Designing a minibinder against L-threonylcarbamoyladenylate synthase

The target is L-threonylcarbamoyladenylate synthase from a Candidatus Woesearchaeota archaeon.

Target sequence: MRCTKENLLEDENLQDLLCENVFIYPTDTIYGLGCDATNDVLVKKIREIKERDERPFSIIAPSKEWIREHCIIPDEGEEWLARLPGPFTLILKLKKPELAAVTTGIGTIGVRIPHNWFSAIVADLGFPVVTTSVNRSGEPHMTSLADLPPRIERQVALVIDDGPLLGRPSTIVRLDLDEVEIISR

Starting binder sequence: QYDYPDLVAIFRKEVEEIIKNMSPEKAKKARKIFRKFAWAVYFAYPDKKFSDEEVLELLEELLKKIKQ

Computed backbone of the complex, before any changes:
């Protein structure tokens, strides 16, 4: 099923779909493929859609409070946290082993709060949302509904259409190492 | 001082305290009231930063709606 921003904001039934399903959503950079990051069954479904992509996924955090509660924030990380919302993925160490389906068990996680209206939906949901590009591994990412492969669309419950998204992937900021490393993409 | 996600995190914490003594059906209704209220705030003020006083006023309004 496809919907607009206005449809989603005004219809609680559409919002309820996000809690138990895989969906496609807009960010401040590109479209994402996501689900509740704490739901291992849904995370596994995303990996199957992407043809068993075994790399770690990132998440959209529901708030900066969530990030502080779950992640080790080094001194230099506070400046970067203050820049959220924004087009950054912060790579942080987790305080405890969790979200293993997302992280592949590696003890670090990429976290975002995009500067985009969908971050407000994630805040309302109150759980972290998986974020990965809408494509099979090795294929171009989705820039609009015209680029959405039917095979992928049939496997998601909701496609949130916000028109063309022609941005670049977010900048990666590694805060899990002894020195801050910034990777533009 | 509070952007929308941090304001919603405060609201969620208070709402979850109230609903833990509710039946599952009442808890579900309260969460829907919370989401609808939070969306109304975002729709009216998408980029606003809220003061402590504004957060408390909005929270009081939310909790009144849940208790109705």
């Amino acid at each position: 099923m496809r919907c607009t921003k206005e449809n989603l904001l005004e219809d609680e039934n559409l919002q309820d779909l996000l809690c138990e399903n895989v969906f496609i959503y807009p960010t401040d950079t590109i479209y994402g493929l996501g689900c509740d990051a704490t739901n291992d069954v849904l995370v596994k479904k995303i990996r199957e859609i992407k043809e068993r992509d075994e790399r770690p996924f990132s998440i959209i955090a529901p708030s900066k409070e969530w990030i502080r509660e779950h992640c080790i924030i080094p001194d230099e990380g506070e400046e970067w946290l203050a820049r959220l919302p924004g087009p950054f993925t912060l790579i942080l160490k987790l305080k405890k082993p969790e979200l293993a389906a997302v992280t592949t068990g590696i003890g670090t996680i990429g976290v975002r709060i995009p500067h985009n209206w969908f971050s407000a939906i994630v805040a309302d949901l109150g759980f972290p949302v998986v974020t990965t590009s809408v494509n099979r591994s090795g294929e171009p990412h989705m820039t609009s509904l015209a680029d959405l492969p039917p095979r992928i669309e049939r496997q998601v419950a909701l496609v949130i259409d916000d028109g063309p998204l022609l941005g670049r992937p977010s900048t990666i900021v590694r805060l899990d190492l002894d020195e801050v490393e910034i990777i533009s993409r | 001082q509070y952007d929308y996600p941090d304001l919603v995190a405060i609201f969620r914490k208070e709402v979850e305290e109230i609903i833990k003594n509710m039946s599952p059906e009442k808890a579900k209704k309260a969460r829907k009231i919370f989401r609808k209220f939070a969306w109304a705030v975002y729709f009216a003020y998408p980029d606003k930063k809220f003061s402590d006083e504004e957060v408390l006023e909005l929270l009081e309004e939310l909790l009144k709606k849940i208790k109705q």

All structures and binding effects described here were predicted by computation, and none was measured in an experiment.

1. The first round made R12K in the binder's first helix, and the mutation was predicted to weaken binding. Arg12 had hydrogen-bonded to the backbone of the target's Ala123 and Asp124 and rested against Gly126. With lysine, the complex could not be modelled reliably, so its contacts were unknown. Lysine keeps the charge, which suggested that arginine's reach or its broad hydrogen-bonding group mattered. The starting design was kept.

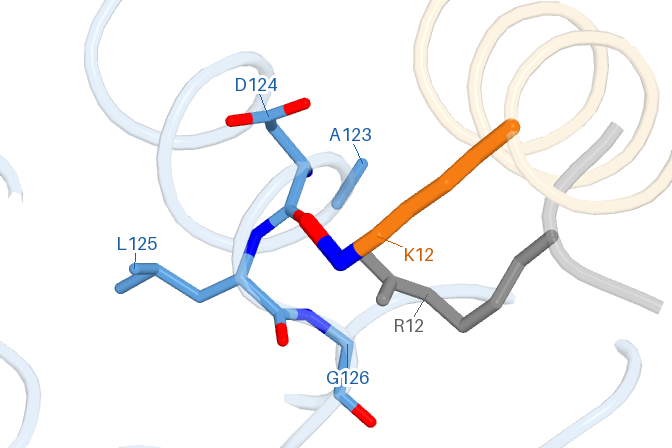
R12K beside the target's Ala123, Asp124, Leu125 and Gly126, with the old side chain in gray, the new one in orange and target residues in blue. Each close-up shows one of several predicted models, with close polar atoms joined by dashes; the description keeps to bonds found in a majority of the models.

2. D3H, in the loop at the binder's N-terminus, left predicted binding about the same. Asp3 had only grazed the target's Lys64 and Pro85, whereas His3 lay against Pro85. A ring can pack well on proline, but this contact brought no evident benefit, and the mutation was dropped.

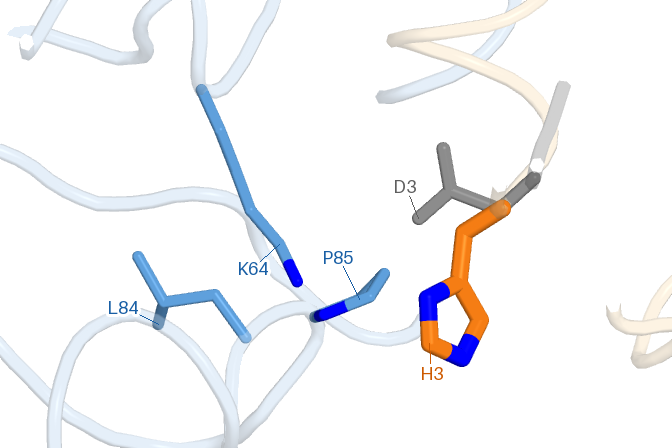
D3H with the target's Lys64, Leu84 and Pro85.

3. For P5Y, in the first helix, the predicted effect was positive. The binder's Pro5 had touched only the target's Ser63. Tyr5 kept that contact and also reached Pro85, Ile113, Ser119 and Ala123. The large aromatic ring probably covered a partly nonpolar patch that proline was too compact to fill. This became the best design so far.

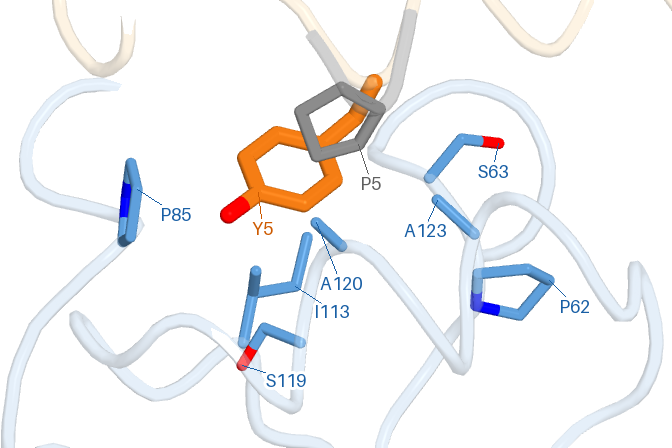
P5Y among the target's Pro62, Ser63, Pro85, Ile113, Ser119, Ala120 and Ala123.

4. K32R, in the second helix, made no appreciable difference to the score. The binder's Lys32 had packed against the target's Glu12 and formed a salt bridge with it, and Arg32 did likewise. Either long, positive side chain seemed adequate for this acidic partner, and lysine stayed in place.

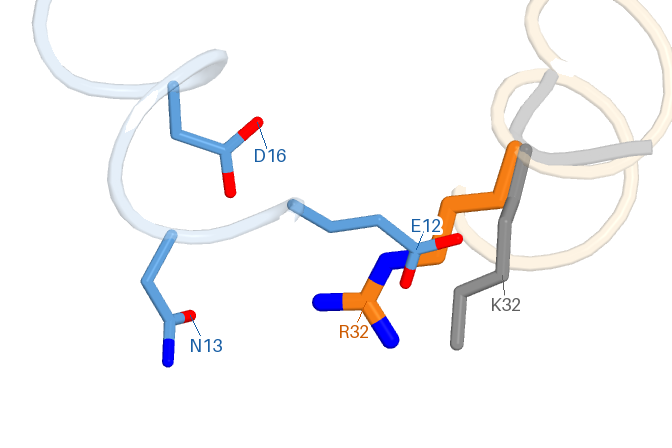
K32R near the target's Glu12, Asn13 and Asp16.

5. W39L, also in the second helix, was predicted to boost binding greatly. The binder's Trp39 had lain against the target's Leu9, Gln15, Ile121 and Asp124, with a hydrogen bond to Asp124. Leu39 kept only the nonpolar partners, Leu9 and Ile121. Elsewhere, the binder's Lys13 gained a salt bridge to the target's Glu65 and its Phe34 met the target's Asp124, while its Lys32 lost the bridge to Glu12. One reading was that leucine supplied the useful hydrophobic contact with less bulk, letting the helices settle better on the target. The mutation was carried forward.

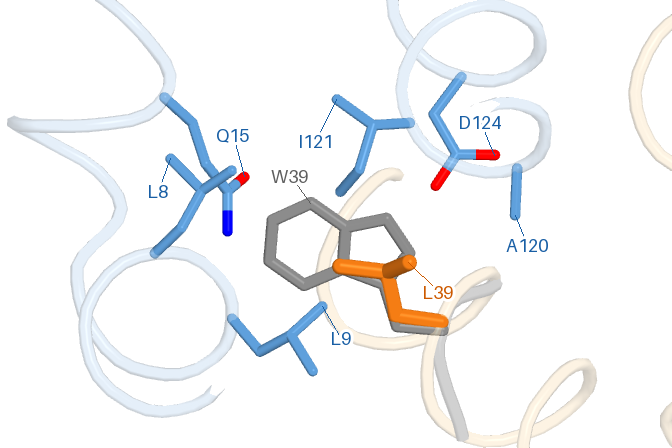
W39L with the target's Leu8, Leu9, Gln15, Ala120, Ile121 and Asp124.

6. The next round combined K13R+K32R+F50Y, and the result was superior by the score. In the binder's first helix, Arg13 preserved the salt bridge that Lys13 had made with the target's Glu65. In the second, Lys32 had by now been contacting the target's Glu12, Asn13 and Asp16; Arg32 kept these contacts and added a salt bridge to Glu12. Loop position 50 had no lasting contact with the target as either phenylalanine or tyrosine. The added bridge may have helped, but K32R alone had been neutral in an earlier design, and no single mutation could be credited. All three were retained.

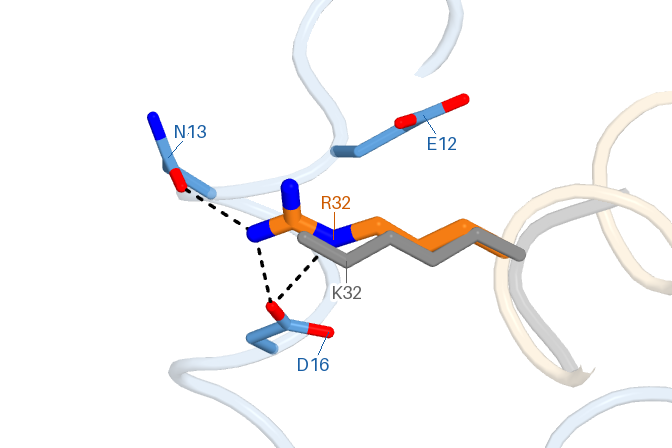
K32R, one of this round's mutations, with the target's Glu12, Asn13 and Asp16.

7. L39K was predicted to diminish binding. Like Leu39, the binder's Lys39 packed against the target's Leu9 and Ile121, and it added a salt bridge to Glu12 and a hydrogen bond to Gln15. The binder's Arg32, however, lost its bridge to Glu12, and its Arg35 gave up a hydrogen bond to Gln15 while gaining a bridge to Glu12. The new polar contacts thus came partly at the expense of existing ones, and a charge beside nonpolar residues was probably costly to shield from water. Leucine was kept.

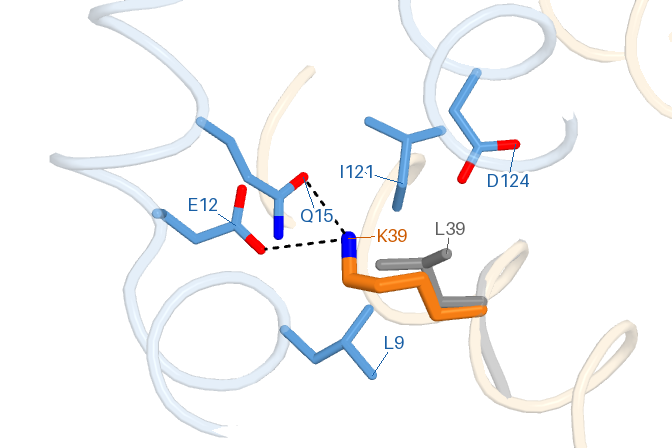
L39K with the target's Leu9, Glu12, Gln15, Ile121 and Asp124.

8. With R12T, the design was inferior by the score. The binder's Arg12 had hydrogen-bonded to the backbone of the target's Ala123 and packed against Gly126, while Thr12 only brushed Ala123. A new contact between the binder's Ala9 and the target's Glu65 did not make up the difference. Together with the lysine result, this suggested that the site needed arginine's length and hydrogen-bond donors to reach the backbone at the end of a target helix. Arg12 remained.

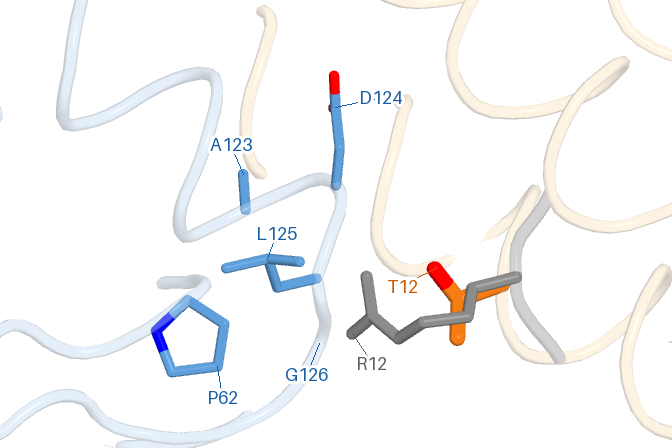
R12T with the target's Pro62, Ala123, Asp124, Leu125 and Gly126.

9. F34K, in the second helix, was predicted to strengthen binding. The binder's Phe34 had simply leaned on the target's Asp124, whereas Lys34 formed a salt bridge with that residue and a hydrogen bond to its backbone. The neighbouring Arg35 also gained a bridge to Asp124 and packed against it and the target's Gln15. The binder's Tyr4 lost its hydrogen bond to Asp124, and its Tyr5 lost contact with the target's Ala123. Pairing the acid with positive charges apparently outweighed those losses, and this became the best design so far.

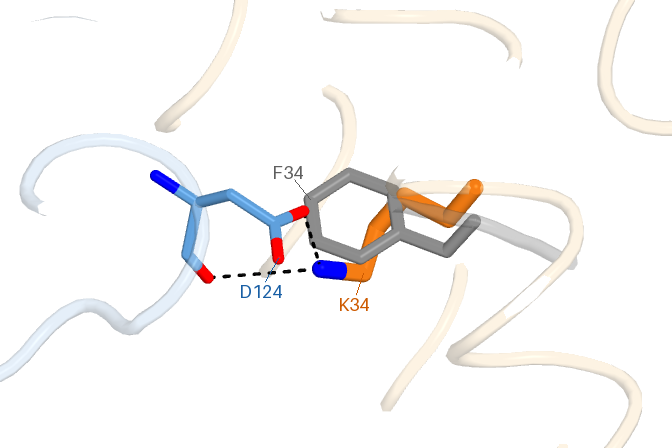
F34K beside the target's Asp124.

10. The predicted effect of D47Y, in the loop after the second helix, was strongly negative. The binder's Asp47 had hydrogen-bonded to the target's His115, but Tyr47 found no stable partner. The first helix also lost packing, as the binder's Tyr4, Tyr5 and Val8 parted from the target's Ala120, Ser63 and Asp124, respectively. The small hydrogen-bond acceptor may therefore have helped to position the whole binder. The mutation was discarded.

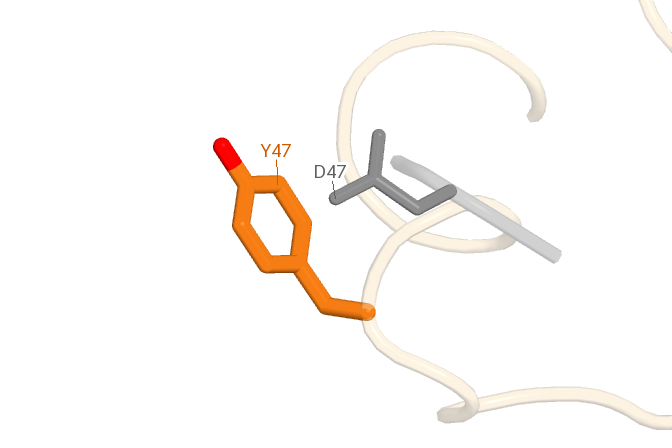
D47Y, with the old binder laid onto the new pose and no target residue near enough to be drawn.

11. E16L, in the first helix, had an essentially neutral predicted effect. Neither glutamate nor leucine at this binder position touched the target consistently, which probably explained the tolerance. The binder's Val8 lost its contact with the target's Asp124 at no evident cost. Glu16 was kept.

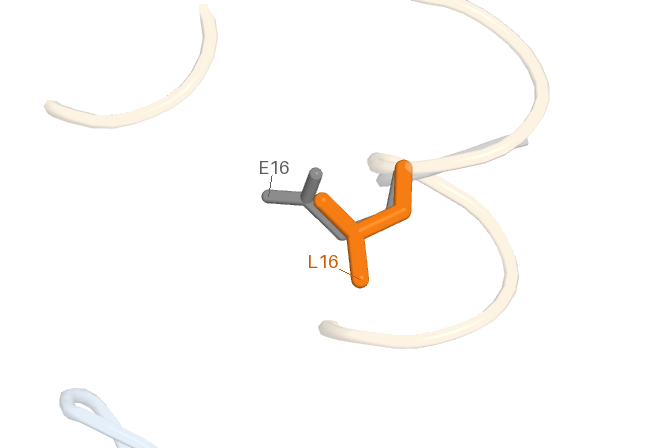
E16L, with no target residue close enough to show.

12. K34L was predicted to weaken binding sharply. The binder's Lys34 had held the target's Asp124 through a salt bridge and a backbone hydrogen bond, and Leu34 made no persistent contact. The binder's Asp6 also lost its hydrogen bonds to the backbone of the target's Lys64 and Glu65, and its Val8 left the target's Ala123. New contacts from the binder's Tyr4 and Leu39 to Asp124, and from its Tyr5 to Ala123, did not compensate. Since both nonpolar residues seen at position 34 did worse than lysine, its charge and hydrogen bonding were the likely reason. Lysine stayed.

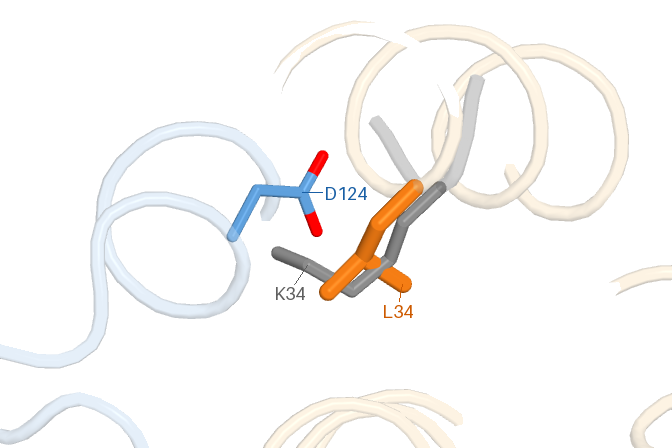
K34L beside the target's Asp124.

13. V41L, in the second helix, scored about level with the best design so far. Neither side chain engaged the target in a sustained way, and the only contact lost was again between the binder's Val8 and the target's Asp124. The slightly larger hydrophobic residue appeared to be tolerated but was not adopted.

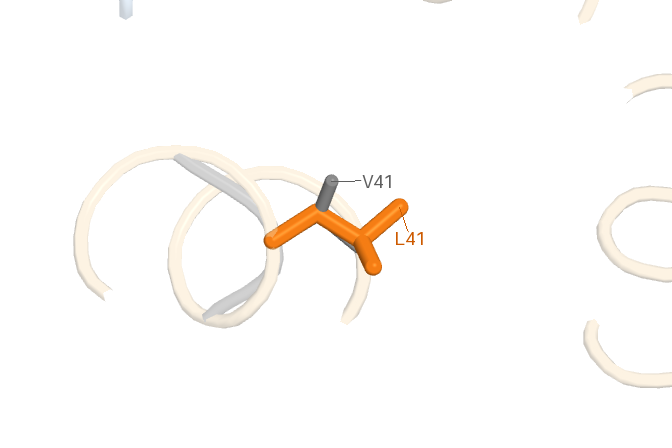
V41L, with no target residue within drawing distance.

14. E25A, near the start of the second helix, was predicted neither to boost nor to diminish binding. Alanine generally favors helices, but neither Glu25 nor Ala25 of the binder had a regular partner on the target, and no contact changed elsewhere. The mutation was not carried forward.

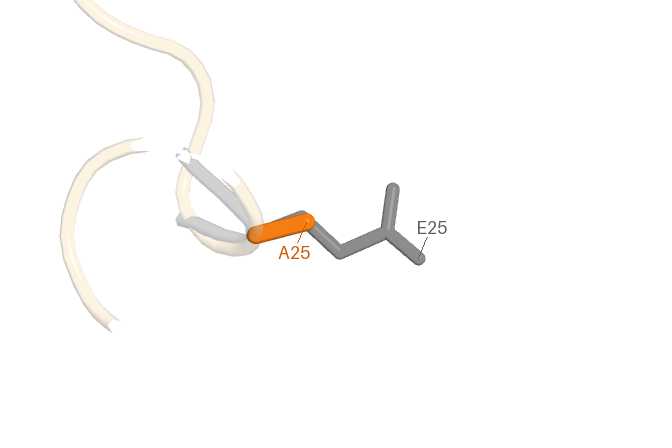
E25A, with no target residue nearby to display.

15. The combination D6T+R35K+Y42W was far inferior by the score. In the first helix, the binder's Asp6 had hydrogen-bonded to the backbone of the target's Lys64 and Glu65, while Thr6 bonded to and packed against Glu65 alone. In the second, Lys35 kept Arg35's hydrogen bond to the target's Gln15 and its packing on Asp124, but lost the packing on Gln15 and the salt bridge to Asp124. Trp42 retained Tyr42's contacts with the target's Trp117 and Ala120 and added Asn116.

Elsewhere, the binder's Tyr5 regained the target's Ala123, but its Arg13 and Arg32 lost their bridges to Glu65 and Asp16, respectively, and its Lys34 lost the backbone bond to Asp124. This widespread loss of polar contacts probably drove the result, although the individual mutations could not be ranked. None was kept.

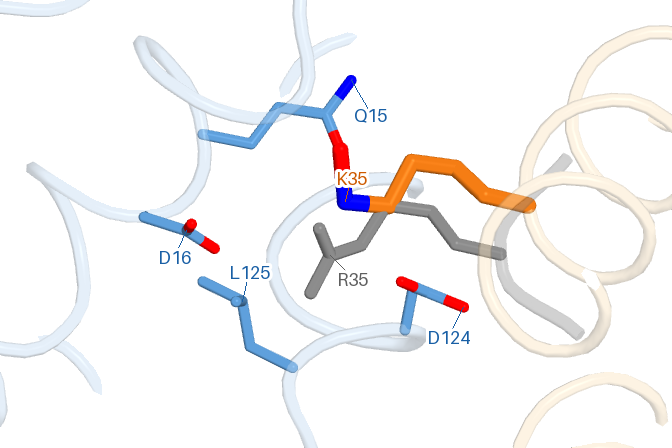
R35K, one of this round's mutations, with the target's Gln15, Asp16, Asp124 and Leu125.

16. For F43L, in the second helix, the predicted effect was negative. The binder's Phe43 had packed against the target's Lys5, Leu9 and Trp117, whereas Leu43 reached only Leu9. The binder's Tyr5 picked up the target's Ala123, but its Asp6 lost the backbone bonds to Lys64 and Glu65. Leucine seemed too small to span the surface that the aromatic ring had covered, so phenylalanine was retained.

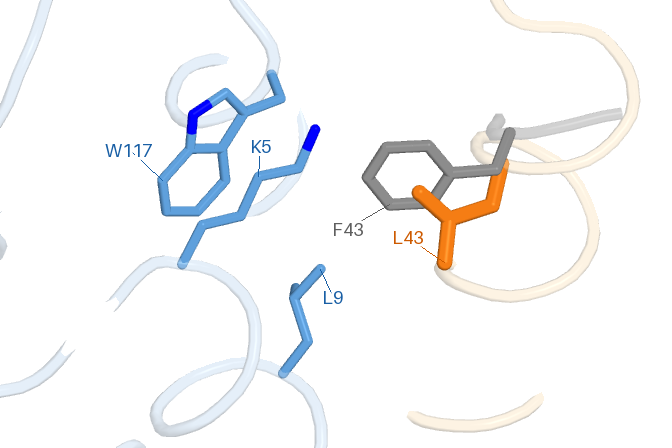
F43L with the target's Lys5, Leu9 and Trp117.

The best design overall came from round 9. It carried P5Y+K13R+K32R+F34K+W39L+F50Y, had a confidently modelled interface, and was predicted to bind far more strongly than the starting design.

Final binder sequence: QYDYYDLVAIFRREVEEIIKNMSPEKAKKARRIKRKFALAVYFAYPDKKYSDEEVLELLEELLKKIKQ

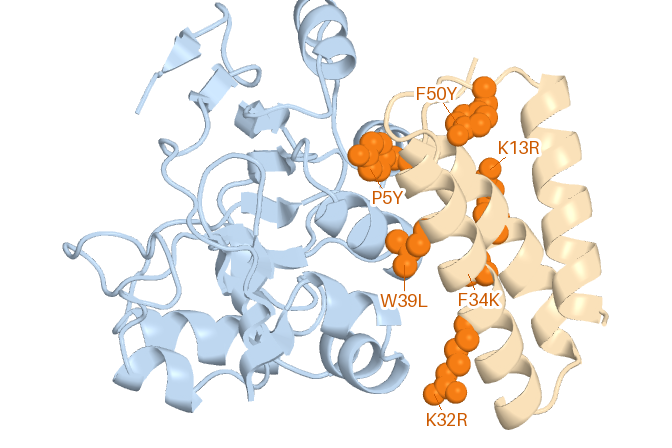
The whole final complex, with the target in pale blue, the binder in pale orange and the side chains that differ from the start as orange spheres.

The predictions favored nonpolar packing matched in size to each site. An aromatic ring suited binder position 5, over the target's Ser63, Pro85, Ile113 and Ser119, and position 43, against its Lys5, Leu9 and Trp117. Binder position 39, beside the target's Ile121, preferred leucine to either bulky tryptophan or charged lysine. The binder's Tyr4, Val8 and Tyr42 added packing along the target helix from Trp117 to Asp124, though they were never varied alone.

Around this packing, the predictions favored positive side chains facing the target's acids. The clearest case was lysine at binder position 34, paired with the target's Asp124. Arginines at binder positions 13, 32 and 35 met the target's Glu65, its Glu12 and Asp16, and its Asp124, respectively, although their separate benefits were not established. Hydrogen bonds also appeared important, from the binder's Arg12 to the target's Ala123 backbone, from its Asp47 to His115 and, less certainly, from its Asp6 to the backbone of Lys64 and Glu65.

The predictions argued against shortening the binder's Arg12, shrinking its Phe43, placing a nonpolar residue at position 34 or putting a bulky ring at position 47. The mutations tried at binder positions 3, 16, 25 and 41 offered no predicted gain.